Side-chain swaps in a minibinder against an RloB domain-containing protein

The target was an RloB domain-containing protein from Alphaproteobacteria, possibly represented by a single domain. The site was mostly helical, and the binder was a 69-residue design with two helices.

Target sequence: MRGRRVIERRARVFLGCEGESEQGYGALLQRLVDASGAKIHVVPVNLQPAGNPLELAKKAERKLAEEIRRGGPFTAQAVMLDTDRLQELPDRGLEARTIFARSEMIAIWQRPDFEGFLLRHFAGHEHDNPPRGRSLAALSALWADYHKNMSASELQKRIGLGHVQRAAGVEPDLAELLKRLKLIAP

Starting binder: QYEARLRRLRRILRESARTYAKAIKKAKKNGNSSQARRLAREFIESAYKAIEAFEKRREREEERERRRQ

The predicted pose of the binder on its target:
Amino acid sequence: MRGRRVIERRARVFLGCEGESEQGYGALLQRLVDASGAKIHVVPVNLQPAGNPLELAKKAERKLAEEIRRGGPFTAQAVMLDTDRLQELPDRGLEARTIFARSEMIAIWQRPDFEGFLLRHFAGHEHDNPPRGRSLAALSALWADYHKNMSASELQKRIGLGHVQRAAGVEPDLAELLKRLKLIAP
Amino acid sequence: QYEARLRRLRRILRESARTYAKAIKKAKKNGNSSQARRLAREFIESAYKAIEAFEKRREREEERERRRQ
């Protein structure tokens, strides 16, 4: 009985963030959810530092368990992480994905990184897959003022619901998250 | 040693297959067929890459052993 919360009307969605850029994107998703009228709270959780995808997956699982103990269950959980480190350690990928599967965590693998993921939000660029080291330059060509670690307010100047829905059309893991956020139909 | 690495790979594949089977079953039970299909595809692709990485490591080690001689 001690510490029992009043039953919340808002569903909670866990979002594991490898860095500040993902936290900004999570906050942008929260703004889109609020604008839609959905009663969902996106809970960003910092996973730094994590050395490789397997260690990040282990940390995400631990943090999820901790947050459940503190505030009760989530209706969905996701993690945003880069694929470029996975290409360096491909034998760790299956182990990491197994952790995500057993935790029922939607793994949003950013190819090759956050900027590549964000690039595919833009019309005409849905299938762009820049090589490692080229994604920031590709994104900056479309968005001259872009910088790493943008806030939701900064992202929102160029990224709206339509952009996020567009990316979900080519990113199945993002599509699954957006369904849970009620930003696209199931 | 190849035998030890092979035993480890088999264990990981078995544990992963069991885990994904449970997740896929739950997604189907919840009526989320798109999630069930996505999980199945993820498992197949990631298992294939793990096997491929194991074989490539085996080939590299065999090549290195030949160069020592």

All structures and rankings here were predicted, with no measurements of affinity behind them. Each candidate was made from and compared with the reference, meaning the best design up to that point. Residues belong to the binder unless marked as the target's.

The first candidate had tyrosine in place of Lys26, glutamate in place of Ser34 and aspartate in place of Ser46, and it ranked far lower than the start. Position 26 lost its salt bridge to target Glu104, while Glu34 made no lasting contact. Asp46 gained a salt bridge to target Arg97 but set a charge against the nonpolar target Leu94, possibly at a cost.

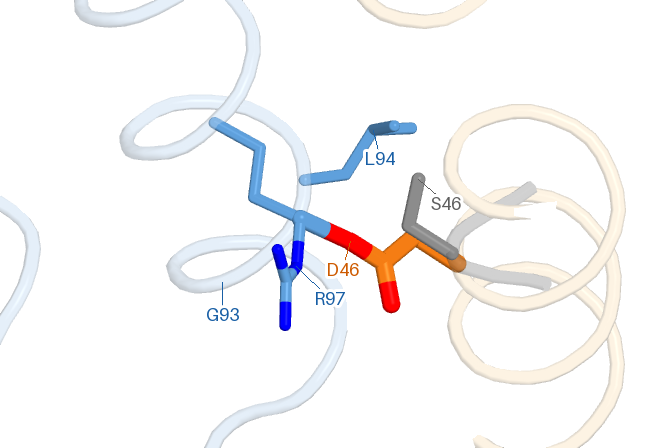
Aspartate (orange) in place of Ser46 (gray), with target Gly93, Leu94 and Arg97 (blue). Only one of the repeated predictions is pictured each time, with dashes for its possible hydrogen bonds; the text follows the consensus of the predictions, so the two can differ.

With phenylalanine in place of Tyr20 and glutamine in place of Ala27, both in the first helix, the candidate ranked higher and became the reference. Without its hydroxyl, the ring still lay against target Arg97 and Ala101 and now also met target Thr98. Position 27 stayed off the interface, so closer ring packing seemed the likelier cause, although neither swap was tested alone.

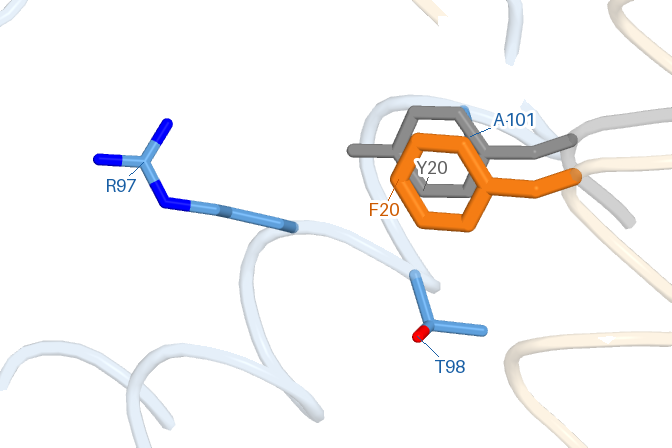
Phenylalanine in place of Tyr20, with target Arg97, Thr98 and Ala101.

Tyrosine in place of Glu42 and leucine in place of Ser46, both in the second helix, ranked far lower. Both new side chains touched target Arg97, but a hydrogen bond replaced the salt bridge from Glu42. The added packing may not have compensated for the lost charge pair.

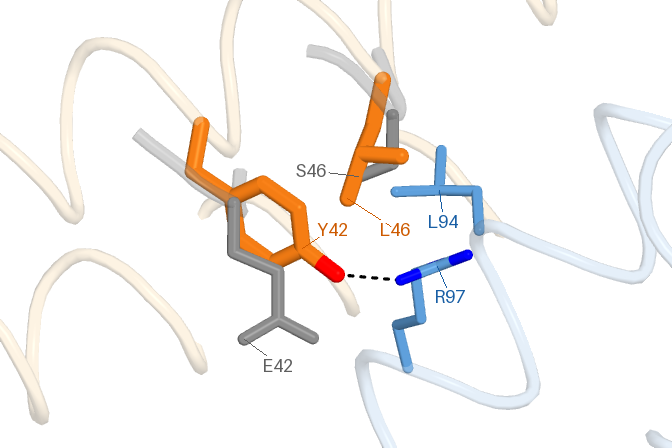
Leucine in place of Ser46 and tyrosine in place of Glu42, with target Leu94 and Arg97.

A candidate carrying asparagine in place of Ser16 and lysine in place of Glu42 also ranked much lower. Its position on the target was too uncertain to assign contacts. Ser16 had hydrogen-bonded to target Thr98, and a lysine at 42 would be expected to repel target Arg97.

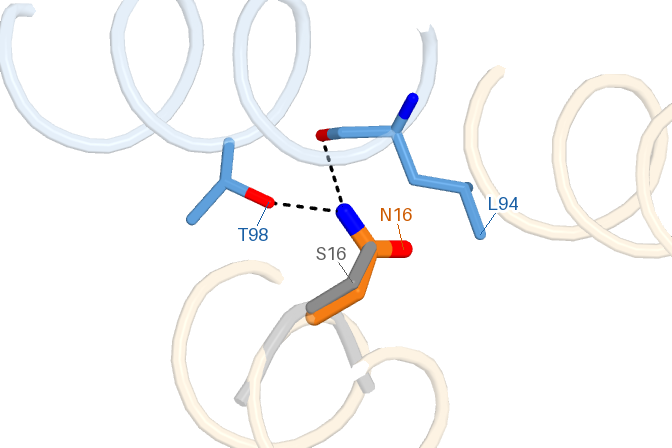
Asparagine in place of Ser16, with target Leu94 and Thr98.

Isoleucine in place of Lys26, together with glycine in place of Ala50, ranked lower. The salt bridge to target Glu104 disappeared, as did the contact between Ala50 and target Asp91. Glycine may also have loosened the second helix.

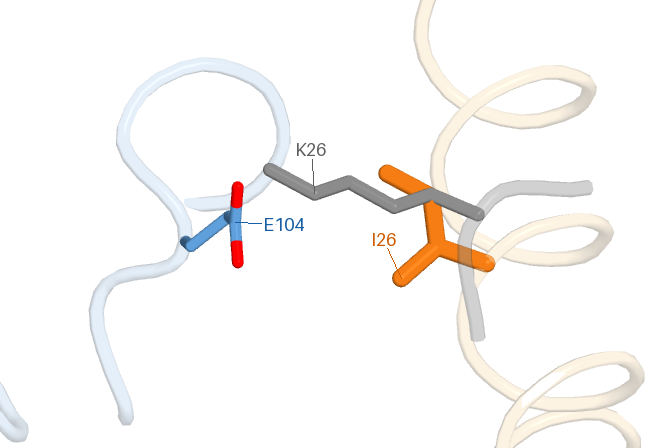
Isoleucine in place of Lys26, with target Glu104.

The next candidate combined proline in place of Ala23, tyrosine in place of Lys26 and isoleucine in place of Ala53, and ranked far lower. No reliable complex was predicted. Proline lacks the backbone hydrogen-bond donor that a helix uses and probably distorted the first helix. Tyrosine could not keep the charge pair with target Glu104, and isoleucine may have crowded target Pro90.

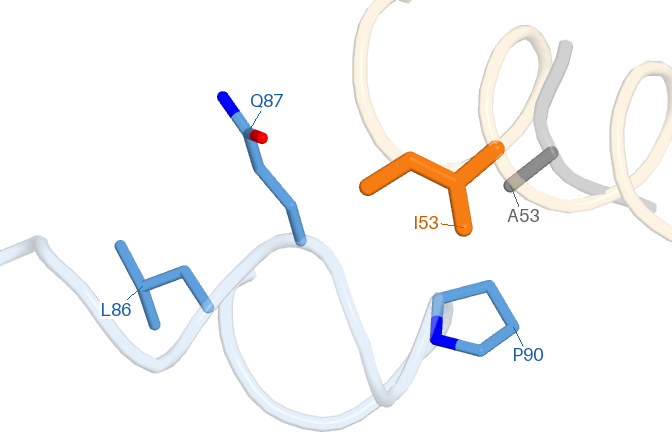
Isoleucine in place of Ala53, with target Leu86, Gln87 and Pro90.

With lysine in place of Arg8, isoleucine in place of Ala23 and valine in place of Arg38, the design ranked lower. Ile23 reached target Arg102, but Val38 lost the contact with target Pro172. Lys8 kept the positive charge yet formed neither salt bridge to target Asp91 and Glu95, suggesting that arginine's longer, forked side chain mattered.

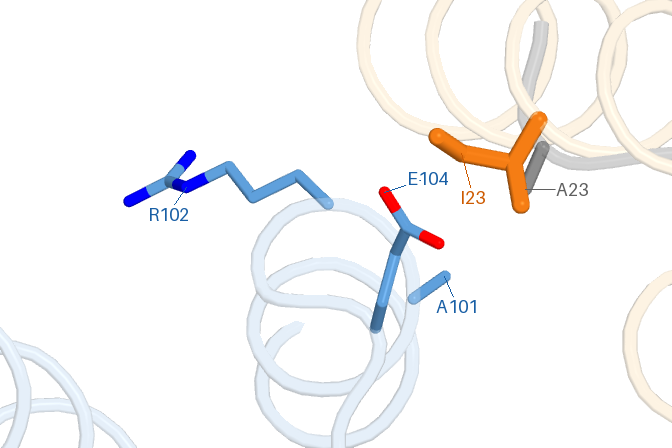
Isoleucine in place of Ala23, with target Ala101, Arg102 and Glu104.

Arginine in place of Phe20, glutamate in place of Gln35 and serine in place of Ala53 gave a much lower rank. The binder could not be placed with confidence. Repulsion was plausible, since position 20 had faced target Arg97 and position 35 had lain near target Glu176.

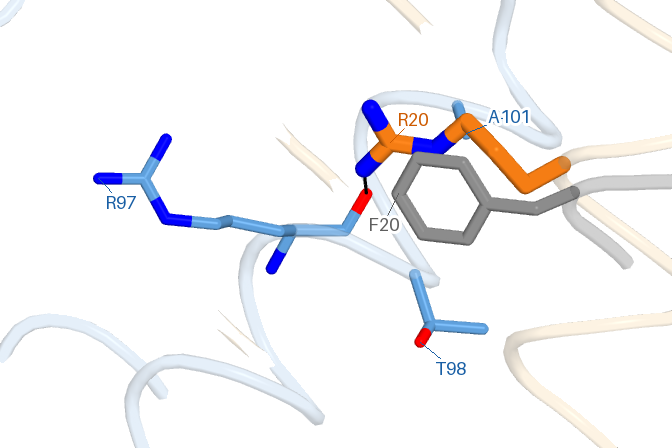
Arginine in place of Phe20, with target Arg97, Thr98 and Ala101.

A candidate with methionine in place of Thr19, serine in place of Arg38 and leucine in place of Glu42 likewise ranked far lower and gave no dependable arrangement. The original residues had engaged target Thr98, Ala101 and Arg102 (Thr19), target Pro172 (Arg38) and target Arg97 (Glu42), so the decline could not be traced to one swap.

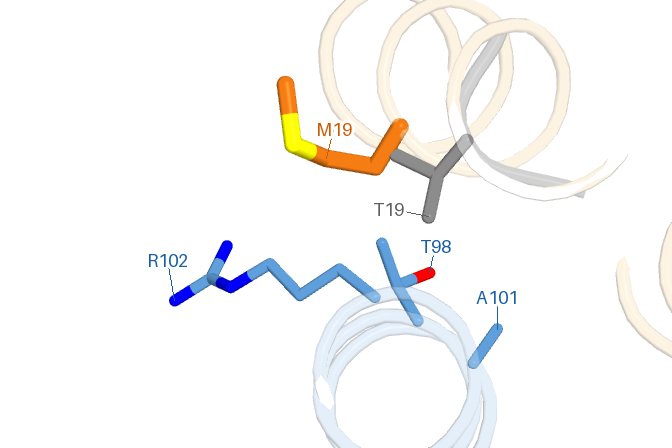
Methionine in place of Thr19, with target Thr98, Ala101 and Arg102.

Serine in place of Arg8 and tyrosine in place of Ile12 ranked lower. Tyr12 stayed against target Leu94 and Glu95 and added a hydrogen bond to the latter's backbone. However, both salt bridges from position 8 vanished and Glu42 came close to the like-charged target Asp173, which may have outweighed that gain.

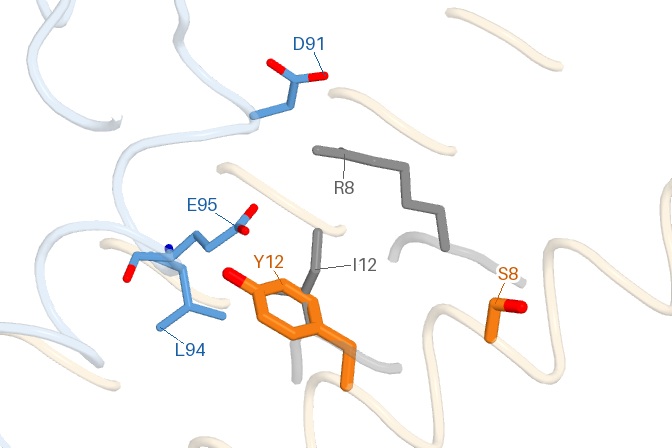
Tyrosine in place of Ile12 and serine in place of Arg8, with target Asp91, Leu94 and Glu95.

Aspartate in place of Glu15, lysine in place of Gln35 and leucine in place of Tyr48 ranked higher, and all three swaps passed into the reference. Whereas Gln35 had only grazed target Glu176, Lys35 rested against it and formed a salt bridge. Asp15 merely brushed the target and Leu48 made no lasting contact, so the new charge pair was the likeliest contributor, though it was not isolated.

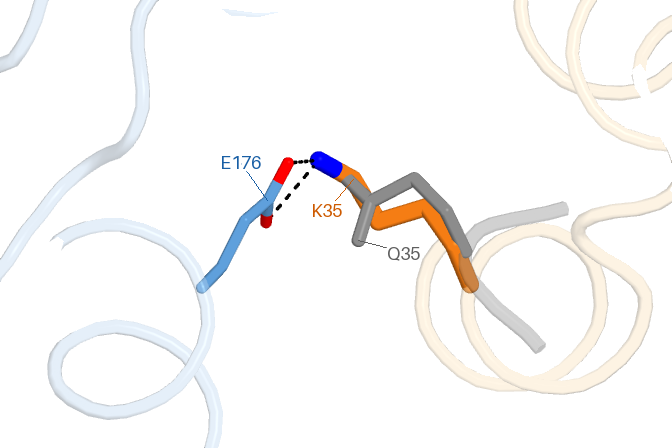
Lysine in place of Gln35, with target Glu176.

With alanine in place of Thr19, threonine in place of Ala47 and isoleucine in place of Glu55, the rank was essentially unchanged, and the reference was kept. Ala19 only skimmed target Thr98, Ala101 and Arg102, while the other two positions had little or no contact. The contacts did not explain why the thinner packing was tolerated.

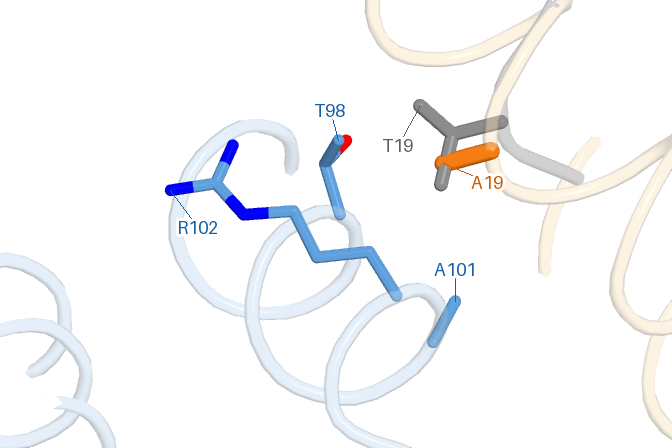
Alanine in place of Thr19, with target Thr98, Ala101 and Arg102.

A candidate bearing glutamine in place of Arg8, isoleucine in place of Phe20 and proline in place of Ala23 ranked far lower. No trustworthy interface emerged. Removal of the charge, loss of the aromatic ring and a proline within the first helix could each have contributed.

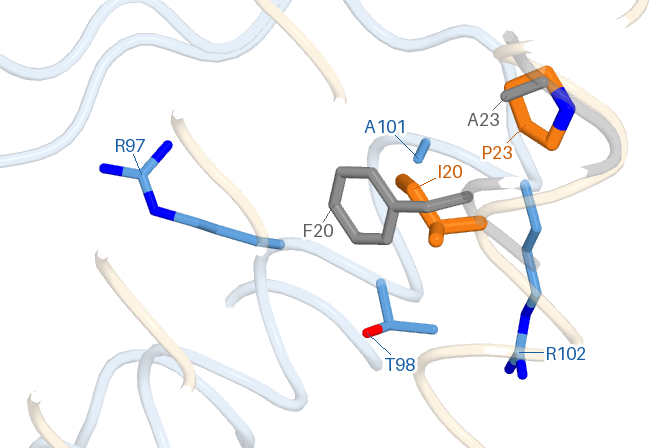
Isoleucine in place of Phe20 and proline in place of Ala23, with target Arg97, Thr98, Ala101 and Arg102.

Tyrosine in place of Thr19, threonine in place of Glu42 and proline in place of Lys49 lowered the rank sharply. Tyr19 lost contact with target Ala101, and Thr42 touched target Arg97 without a salt bridge. Pro49 met target Pro90 but may have kinked the second helix.

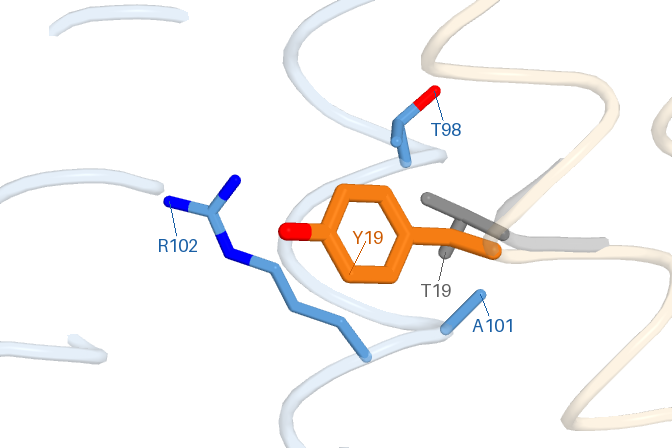
Tyrosine in place of Thr19, with target Thr98, Ala101 and Arg102.

Lysine in place of Arg11 and leucine in place of Ser33 ranked about level with the reference and were not retained. Consistent with this, neither position had a persistent target contact before or after.

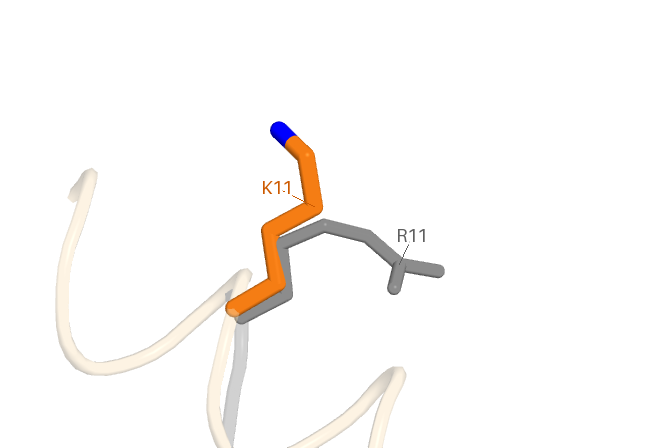
Lysine in place of Arg11, with no target residue near enough to be drawn.

The best design overall ranked higher than the start and had a confidently predicted interface. It differed from the start by Asp15, Phe20, Gln27, Lys35 and Leu48.

Final binder: QYEARLRRLRRILRDSARTFAKAIKKQKKNGNSSKARRLAREFIESALKAIEAFEKRREREEERERRRQ

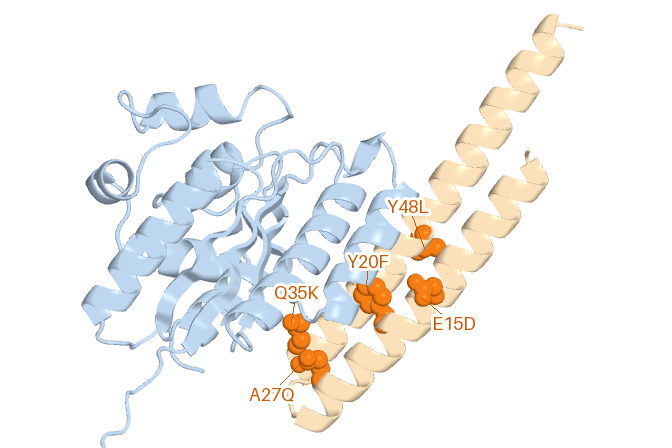
The final complex, with the target in pale blue, the binder in pale orange and side chains that differ from the start as orange spheres.

The predictions favored a compact packing surface bordered by complementary charges. In the first helix, that meant a nonpolar Ile12 and a small, hydrogen-bonding Ser16 against target Leu94, and an aromatic ring at 20, preferably phenylalanine, against target Arg97, Thr98 and Ala101. Position 19 accepted threonine or alanine. In the second helix, small residues at 46, 50 and 53 fitted against target Leu94, Asp91 and Pro90, respectively.

The favored charge pairs were Arg8 with target Asp91 and Glu95, Lys26 with target Glu104, Lys35 and Arg38 with target Glu176, and Glu42 with target Arg97. Every candidate lacking Glu42 ranked far lower. Although swaps always came in groups, the predictions argued against breaking these pairs, bringing like charges together or putting proline inside either helix.